# Designing a minibinder against a DUF1653 protein

The target is a DUF1653 domain-containing protein from Eubacteriales.

Target sequence: MQNREIIVPGTLMKHFKGMLYQIVSIAIHSETREEYVVYQALYGDFKTYIRPLDMFLSEVDHEKYPDVTQKFRFEVYMPEKTVEKSTSSVPVEESSELDAMLQEIHLQHSIKTKESESVDTHQVLLDFLDARSHQDKLEQLDLMKKHVDSHIVNSMAISMDIVLATDTVEEQLEEIRNCLLTHIRFEDRRLR

Starting binder: MSRFSREQQRRFIRRVLRAFVRYNIASAGTGREVRRPFNQRRFRSLREFLRFARLIFEILLSQ

In silico complex, binder last:
């Protein structure tokens, strides 16, 4: 059985089938007092799971999985072991390394766009994101209402740091609209 | 006082996640859940932040 001291929040774990997870915490079942590992998938929908601590720390059943070389069901994953260089001469505000990563993300979109036909729904989202004021975003929201699906609404909510409470696209659009209206009113009151 | 303050961390997380959304790197239904792993970590440096952000970026590109 693996050492439980590896179960530290933020630790990356690789399941023997190849999937990656991040440790959230250890939770205690309030009635049985049994310990559970809380961990989040870093794939698919990034869902959060629990598993009894003993099961989490258990070894692979190599009789069932003879081709698996991993000893434990979950092992610590180290994405890069390069010695961390302390080059902190630059303030964090306008780091060239962050800018380079943002450019790479943009480049990947450009490659993908050249491979596909024009995407009107994607342009609708980009227009919302590019709007410079909450008033402009509100106007863009009103224009795009029939072009919006669950994917786009979720993307808009993320861009605004909003947690959506309703389940339908129409209700969720109203949530975003109300948030924009609140921000517009707040722009006359900087202290709140 | 940390050189990579919590406010700076939140700003950089927001910038990366906005780029994921803006350029369709985060798929439908995953955008909100992708933010949680960033928020659950404390990054000691920009380099540590970028290493994690690249890991998530590569995962998202592969699906």
């Amino acid at each position: 059985m693996q050492n439980r001291e590896i179960i530290v929040p933020g630790t990356l774990m690789k399941h023997f089938k190849g999937m990656l997870y991040q440790i959230v915490s250890i939770a205690i079942h309030s009635e049985t007092r049994e310990e559970y590992v809380v961990y989040q998938a870093l794939y698919g929908d990034f869902k959060t799971y629990i598993r009894p601590l003993d099961m989490f720390l258990s070894e692979v059943d190599h009789e069932k999985y003879p081709d698996v070389t991993q000893k434990f069901r979950f092992e610590v994953y180290m994405p890069e072991k390069t010695v961390e260089k302390s080059t902190s001469s630059v303030p964090v505000e306008e780091s060239s390394e962050l800018d380079a990563m943002l450019q790479e993300i943009h480049l990947q979109h450009s490659i993908k766009t050249k491979e596909s036909e024009s995407v009107d729904t994607h342009q609708v989202l980009l227009d919302f994101l590019d709007a410079r004021s909450h008033q402009d975003k509100l106007e863009q929201l009103d224009l795009m209402k029939k072009h919006v699906d669950s994917h786009i609404v979720n993307s808009m909510a993320i861009s605004m740091d909003i947690v959506l409470a309703t389940d339908t696209v129409e209700e969720q659009l109203e949530e975003i609209r109300n948030c924009l209206l609140t921000h517009i009113r707040f722009e006359d009151r900087r202290l709140r | 006082m940390s050189r990579f303050s919590r406010e700076q961390q939140r700003r950089f997380i927001r910038r990366v996640l906005r780029a994921f959304v803006r350029y369709n790197i985060a798929s439908a239904g995953t955008g909100r859940e992708v933010r949680r792993p960033f928020n659950q970590r404390r990054f000691r440096s920009l380099r540590e932040f970028l290493r994690f952000a690249r890991l998530i970026f590569e995962i998202l590109l592969s699906q």

All structures and outcomes here are computed predictions, not laboratory measurements.

## 1. Val21Leu/Gly31Ala

Binder Val21, in helix 1, grazes target His122, Leu125 and Ser155, while Gly31, in helix 2, just reaches target Ile158. The double mutation is predicted to improve binding, and this design becomes the parent sequence.

Leu21 rests against target Ser155 and Ile158, and Ala31 also meets Ile158. Extra nonpolar bulk probably covers this hydrophobic side chain better, although neither mutation can be credited alone.

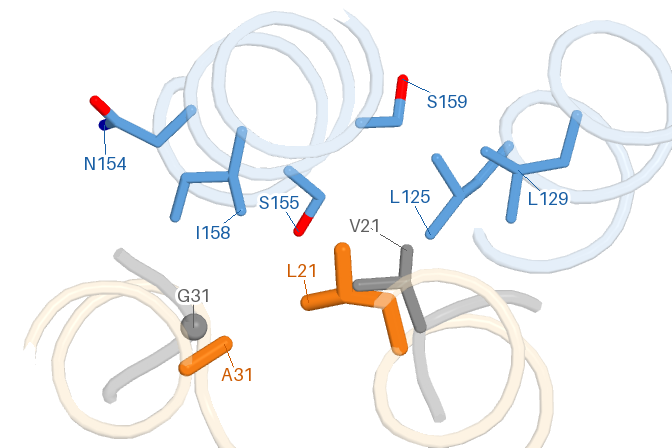
Val21Leu/Gly31Ala near target Ser155 and Ile158, with old side chains gray, new ones orange and target residues blue. In every panel, a dashed line is a polar contact in that particular model; the discussion ignores those that don't recur across predictions.

## 2. Ser45Ala/Leu50Ile

Binder Ser45 is a loop residue with no lasting target contact, whereas Leu50, in helix 3, lies against target Glu97, Leu98 and Met101. The predicted effect is strongly negative, so the parent sequence stays.

The variant cannot be placed reliably on the target, leaving no new contacts to interpret. β-branched isoleucine may fit the Leu50 site poorly, or losing serine may disturb the loop.

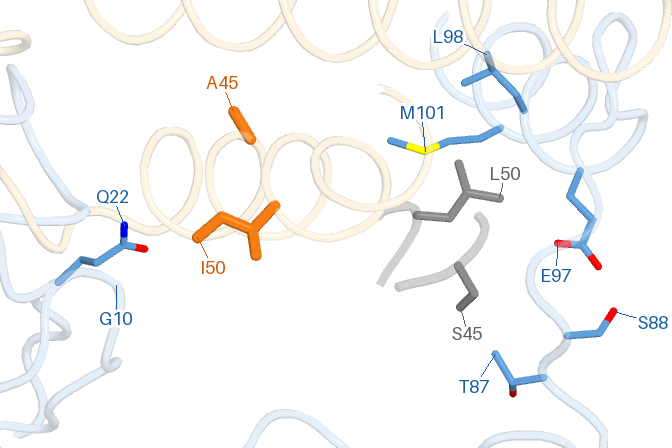
Ser45Ala/Leu50Ile overlaid on the parent's pose, with target Glu97, Leu98 and Met101.

## 3. Pro37Val

Pro37, in binder helix 2, touches target Gln40 and Leu42 and makes a backbone hydrogen bond to target Gln22. The valine design outperforms in silico and becomes the parent sequence.

Val37 keeps the same partners. Binder Glu33 and Arg41 gain hydrogen bonds to target Gln40 and Gln22, respectively, while binder Arg36 loses its bonds to target Gln40 and Thr48. Removing proline restores a backbone NH, which may let the helix settle more comfortably.

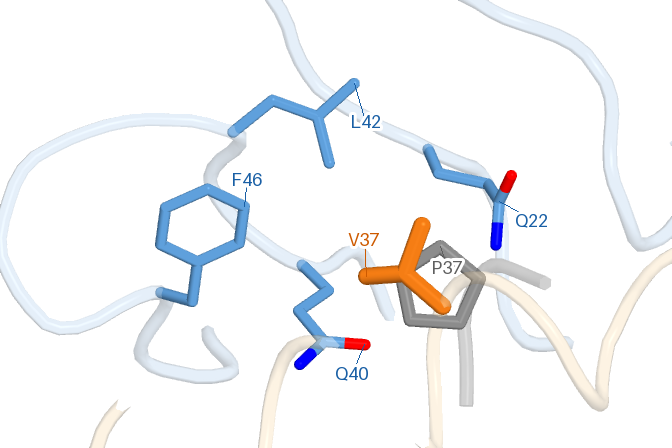
Pro37Val beside target Gln22, Gln40, Leu42 and Phe46.

## 4. Arg18Lys

Arg18, in binder helix 1, contacts target Ser159 and hydrogen bonds to its backbone. Predicted binding is essentially unchanged, and the mutation is not kept.

Lys18 retains the contact without the hydrogen bond, suggesting that this bond contributes little.

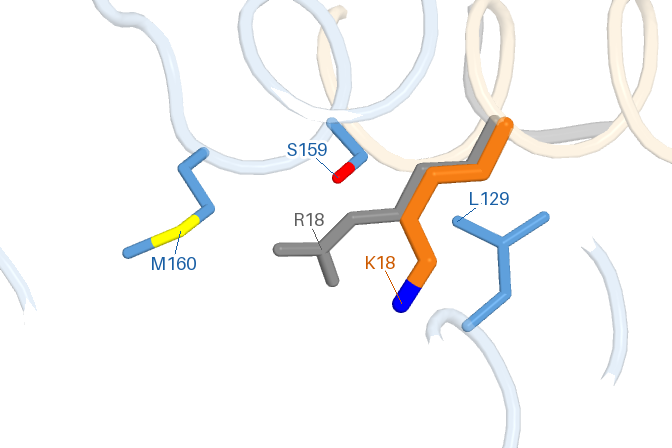
Arg18Lys near target Leu129, Ser159 and Met160.

## 5. Tyr23Asn/Leu60Pro

Binder Tyr23, in helix 1, leans on target Ile105 and His106 and hydrogen bonds to the latter. Leu60, in helix 3, meets target Phe46. This design is a much poorer predicted binder and is dropped.

Asn23 still bonds to His106 and also reaches target His109, but leaves Ile105. Pro60 has no persistent partner, and binder Gln63 loses its bond to the backbone of target Gly44. Proline plausibly distorts the end of the helix, though losing the tyrosine ring may also matter.

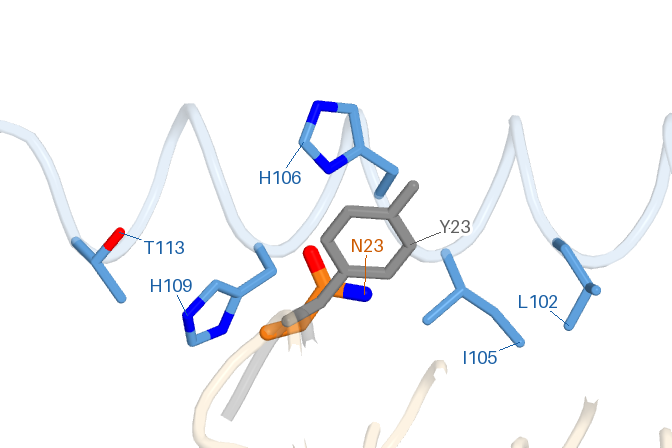
Tyr23Asn with target Ile105, His106 and His109.

## 6. Phe20Leu

Phe20, in binder helix 1, sits against target Ile105. The mutation is computed to be neutral, so the parent sequence stands.

The shorter Leu20 no longer engages the target. Meanwhile binder Ile25 finds target His109, and binder Arg54 and Phe57 find target Met101, perhaps compensating.

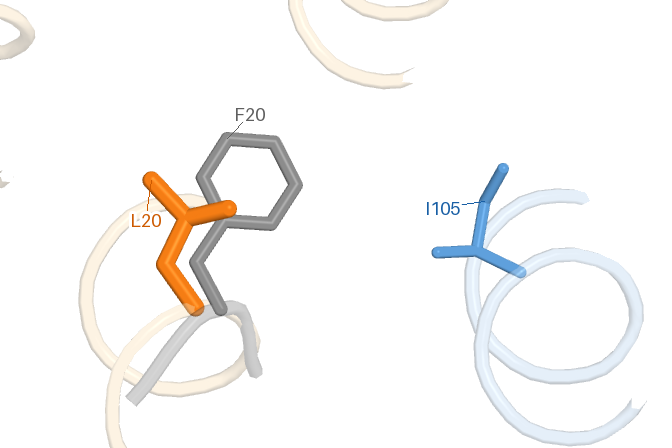
Phe20Leu beside target Ile105.

## 7. Asn24Gly/Ala28Pro

Asn24, in a binder loop, hydrogen bonds to target Ser116 and touches Glu117 and His122. Binder Ala28, in helix 2, contacts target Asn154 and Ser155. The design performs about equally in silico and is set aside.

Gly24 only brushes target His109, while Pro28 meets target His151 and Asn154. Proline may be tolerated because it lies early in the helix, where a backbone NH is less needed.

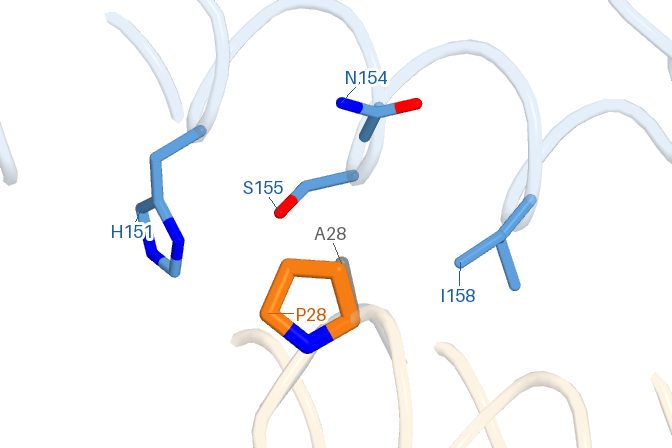
Ala28Pro near target His151, Asn154 and Ser155.

## 8. Arg41Tyr/Leu61Phe

Arg41, in the binder loop after helix 2, hydrogen bonds to target Gln22 and the backbone of target Gly10. Binder Leu61, in helix 3, skims target Lys112. The pair is computed to be unfavorable and is not adopted.

Tyr41 lies against target Leu12 and makes neither bond, while Phe61 contacts target Gln108 and Lys112. The added aromatic contacts probably fail to replace arginine's hydrogen bonds, although the two mutations cannot be separated.

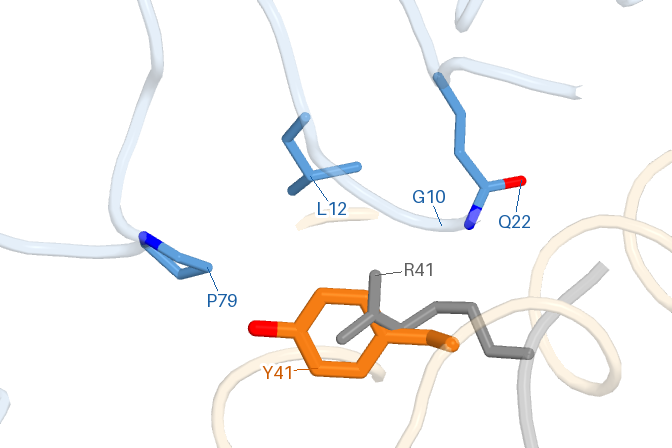
Arg41Tyr among target Gly10, Leu12 and Gln22.

## 9. Arg32Tyr/Arg51Tyr

Binder Arg32, in helix 2, hydrogen bonds to target Asn154, and Arg51, in helix 3, makes glancing contact with target Glu80. The predicted effect is negligible, leaving the parent sequence in place.

Tyr32 gives up the bond and just reaches target Ile158, while Tyr51 rests on target Pro79. Neither positive charge appears essential.

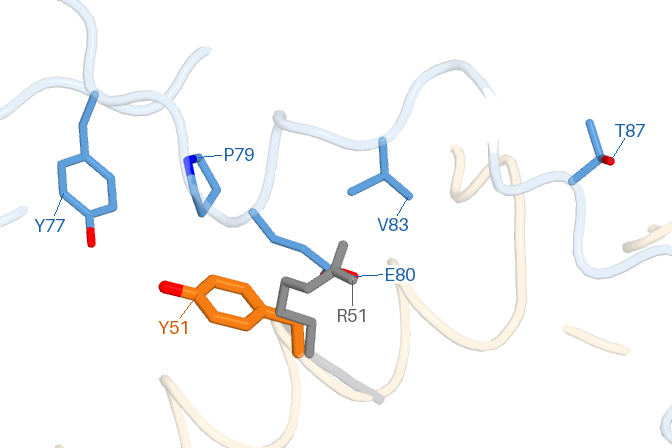
Arg51Tyr near target Tyr77, Pro79 and Glu80.

## 10. Ala31Leu/Arg41Leu

Binder Ala31 contacts target Ile158, and binder Arg41 bonds to target Gly10 and Gln22. These mutations are predicted to impair binding severely and are discarded.

Despite its size, Leu31 makes weaker contact with Ile158. Leu41 touches Gly10, but its side chain cannot hydrogen bond, and binder Glu33 loses its backbone bond to target Gln40. Together with design 8, this suggests that Arg41 is an anchor, though crowding at position 31 could add to the loss.

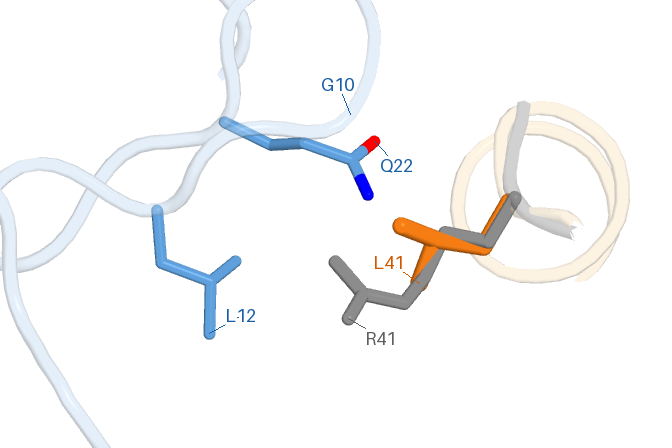
Arg41Leu with target Gly10, Leu12 and Gln22.

## 11. Asn24Gly/Arg51Gln

Binder Asn24 engages target Ser116, Glu117 and His122, while binder Arg51 lies at the fringe of target Glu80. Predicted binding hardly moves, and the parent sequence is retained.

Gly24 grazes His122, and Gln51 loosely approaches target Lys81, Thr82 and Val83. In agreement with designs 7 and 9, both positions seem permissive.

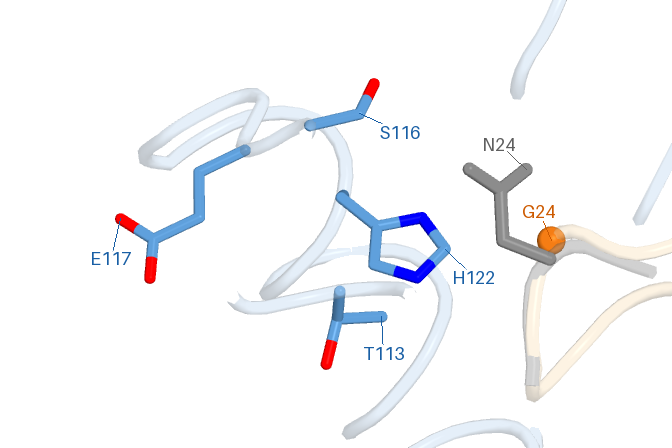
Asn24Gly near target Ser116, Glu117 and His122.

## 12. Ala19Lys

Ala19, in binder helix 1, makes marginal contact with target Leu102. The lysine design is a comparable predicted binder and is not carried forward.

Lys19 contacts Leu102 more fully, presumably through its aliphatic stem. The contacts do not explain why this brings no gain.

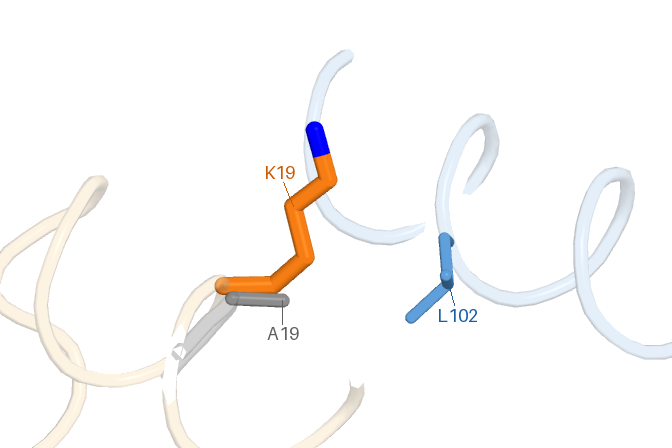
Ala19Lys beside target Leu102.

## 13. Gln40Val/Phe57Arg

The binder's Gln40, in helix 2, touches target Gln22 and hydrogen bonds to the backbone of target Val24. Binder Phe57, in helix 3, rests on target Ile105. The combination is computed to be neutral, so neither mutation is kept.

Val40 trades the bond for contact with target Pro9 and Val24 while staying beside Gln22. Arg57 keeps Ile105 and hydrogen bonds to target Gln108. Either both exchanges are harmless or their effects cancel.

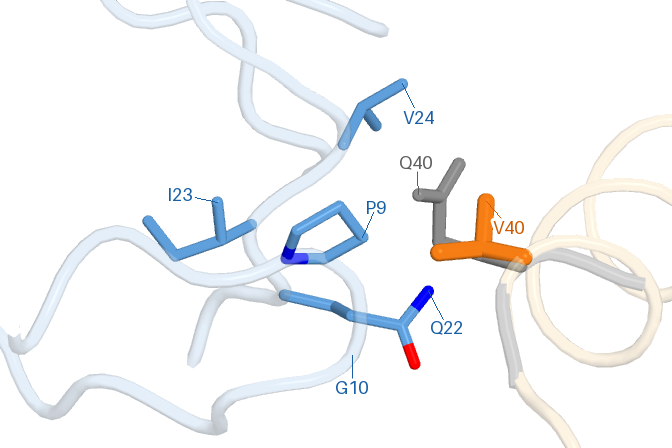
Gln40Val with target Pro9, Gln22 and Val24.

## 14. Glu33Lys

Glu33, in binder helix 2, hydrogen bonds to target Gln40 through both backbone and side chain, and lies against target Phe46. This charge reversal underperforms in silico and is dropped.

Lys33 contacts target Asp45 instead, without forming a salt bridge. Lysine's side chain cannot accept hydrogen bonds as glutamate's does, and losing Gln40 and Phe46 likely outweighs any attraction to the aspartate.

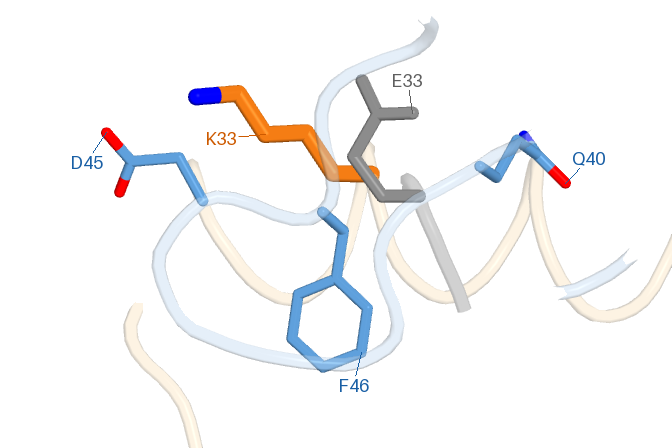
Glu33Lys among target Gln40, Asp45 and Phe46.

## 15. Leu46Asn/Arg54Glu

In binder helix 3, Leu46 lightly touches target Glu94 and Glu97, and Arg54 forms a salt bridge with target Glu104. The pair is computed to be highly unfavorable, and the parent sequence remains.

The prediction yields no dependable binding arrangement. Glu54 would face a like charge on this acidic target helix, making repulsion a plausible cause. Asparagine, a poor helix former, could also destabilize the binder.

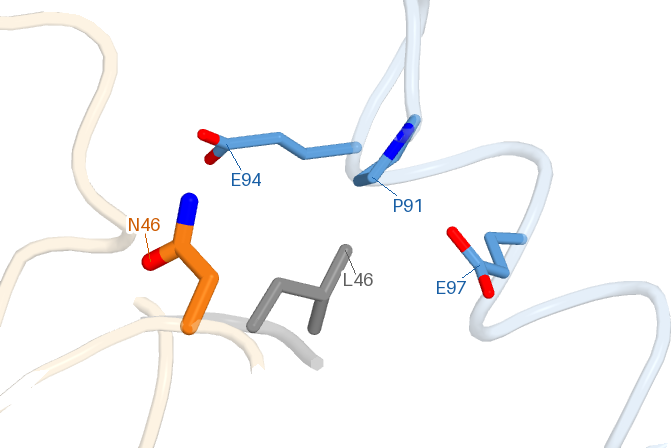
Leu46Asn overlaid on the parent's pose, near target Pro91, Glu94 and Glu97.

## 16. Gln40Thr/Leu60Phe

Binder Gln40 contacts target Gln22 and bonds to the backbone of target Val24, while binder Leu60 meets target Phe46. This design is a better predicted binder and becomes the parent sequence.

Thr40 loses the bond but fits against target Pro9 and Gln22, much as valine did. Phe60 keeps Phe46, now pairing aromatic rings. Since Val40 brought no gain in its own combination, the larger ring is an appealing explanation, but neither mutation is tested alone.

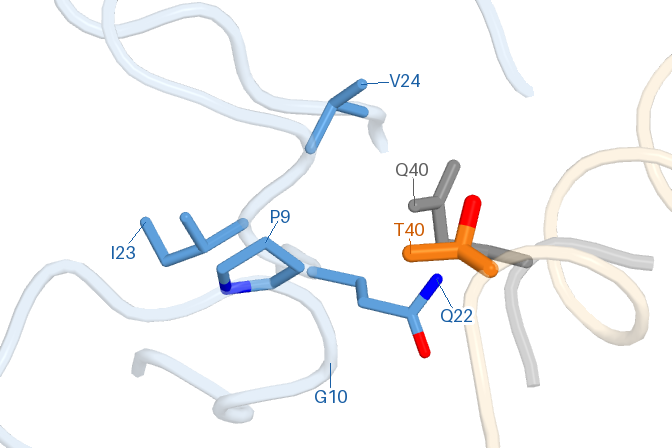
Gln40Thr with target Pro9, Gln22 and Val24.

## The resulting binder

Design 16 is the best overall, carrying Val21Leu/Gly31Ala/Pro37Val/Gln40Thr/Leu60Phe. It is a far better predicted binder than the starting sequence, and its interface is modelled with confidence.

Final sequence: MSRFSREQQRRFIRRVLRAFLRYNIASAGTAREVRRVFNTRRFRSLREFLRFARLIFEIFLSQ

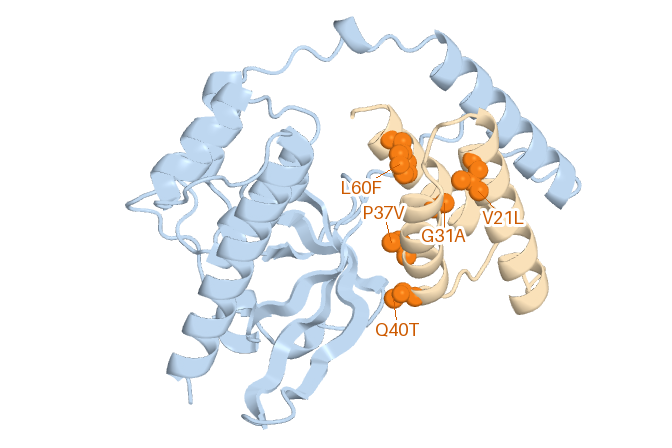
The final complex, with the target pale blue, the binder pale orange and side chains that differ from the start as orange spheres.

## What this target wants

Along the target's strands and loops, the predictions favor precise hydrogen bonding: binder Glu33 to target Gln40, and binder Arg41 to target Gly10 and Gln22. Beside these, they favor valine over proline at binder position 37 and accept a compact, β-branched residue at 40. Target Phe46 suits a large hydrophobic partner at binder position 60, with phenylalanine in the best design.

Along the target helix, the favored designs cover Leu98 and Met101 with binder Leu50 and pair Glu104 with binder Arg54. Near target Ile158, they combine binder Leu21 with a small Ala31. Binder positions 18, 19, 20, 24, 28, 32, 51 and 57 tolerate the substitutions tried.

The clearest change to avoid is lysine at binder position 33. The predictions also argue against replacing Arg41, and against Leu31, Ile50, Glu54 or Pro60, although each of these warnings comes from paired mutations and is therefore less certain.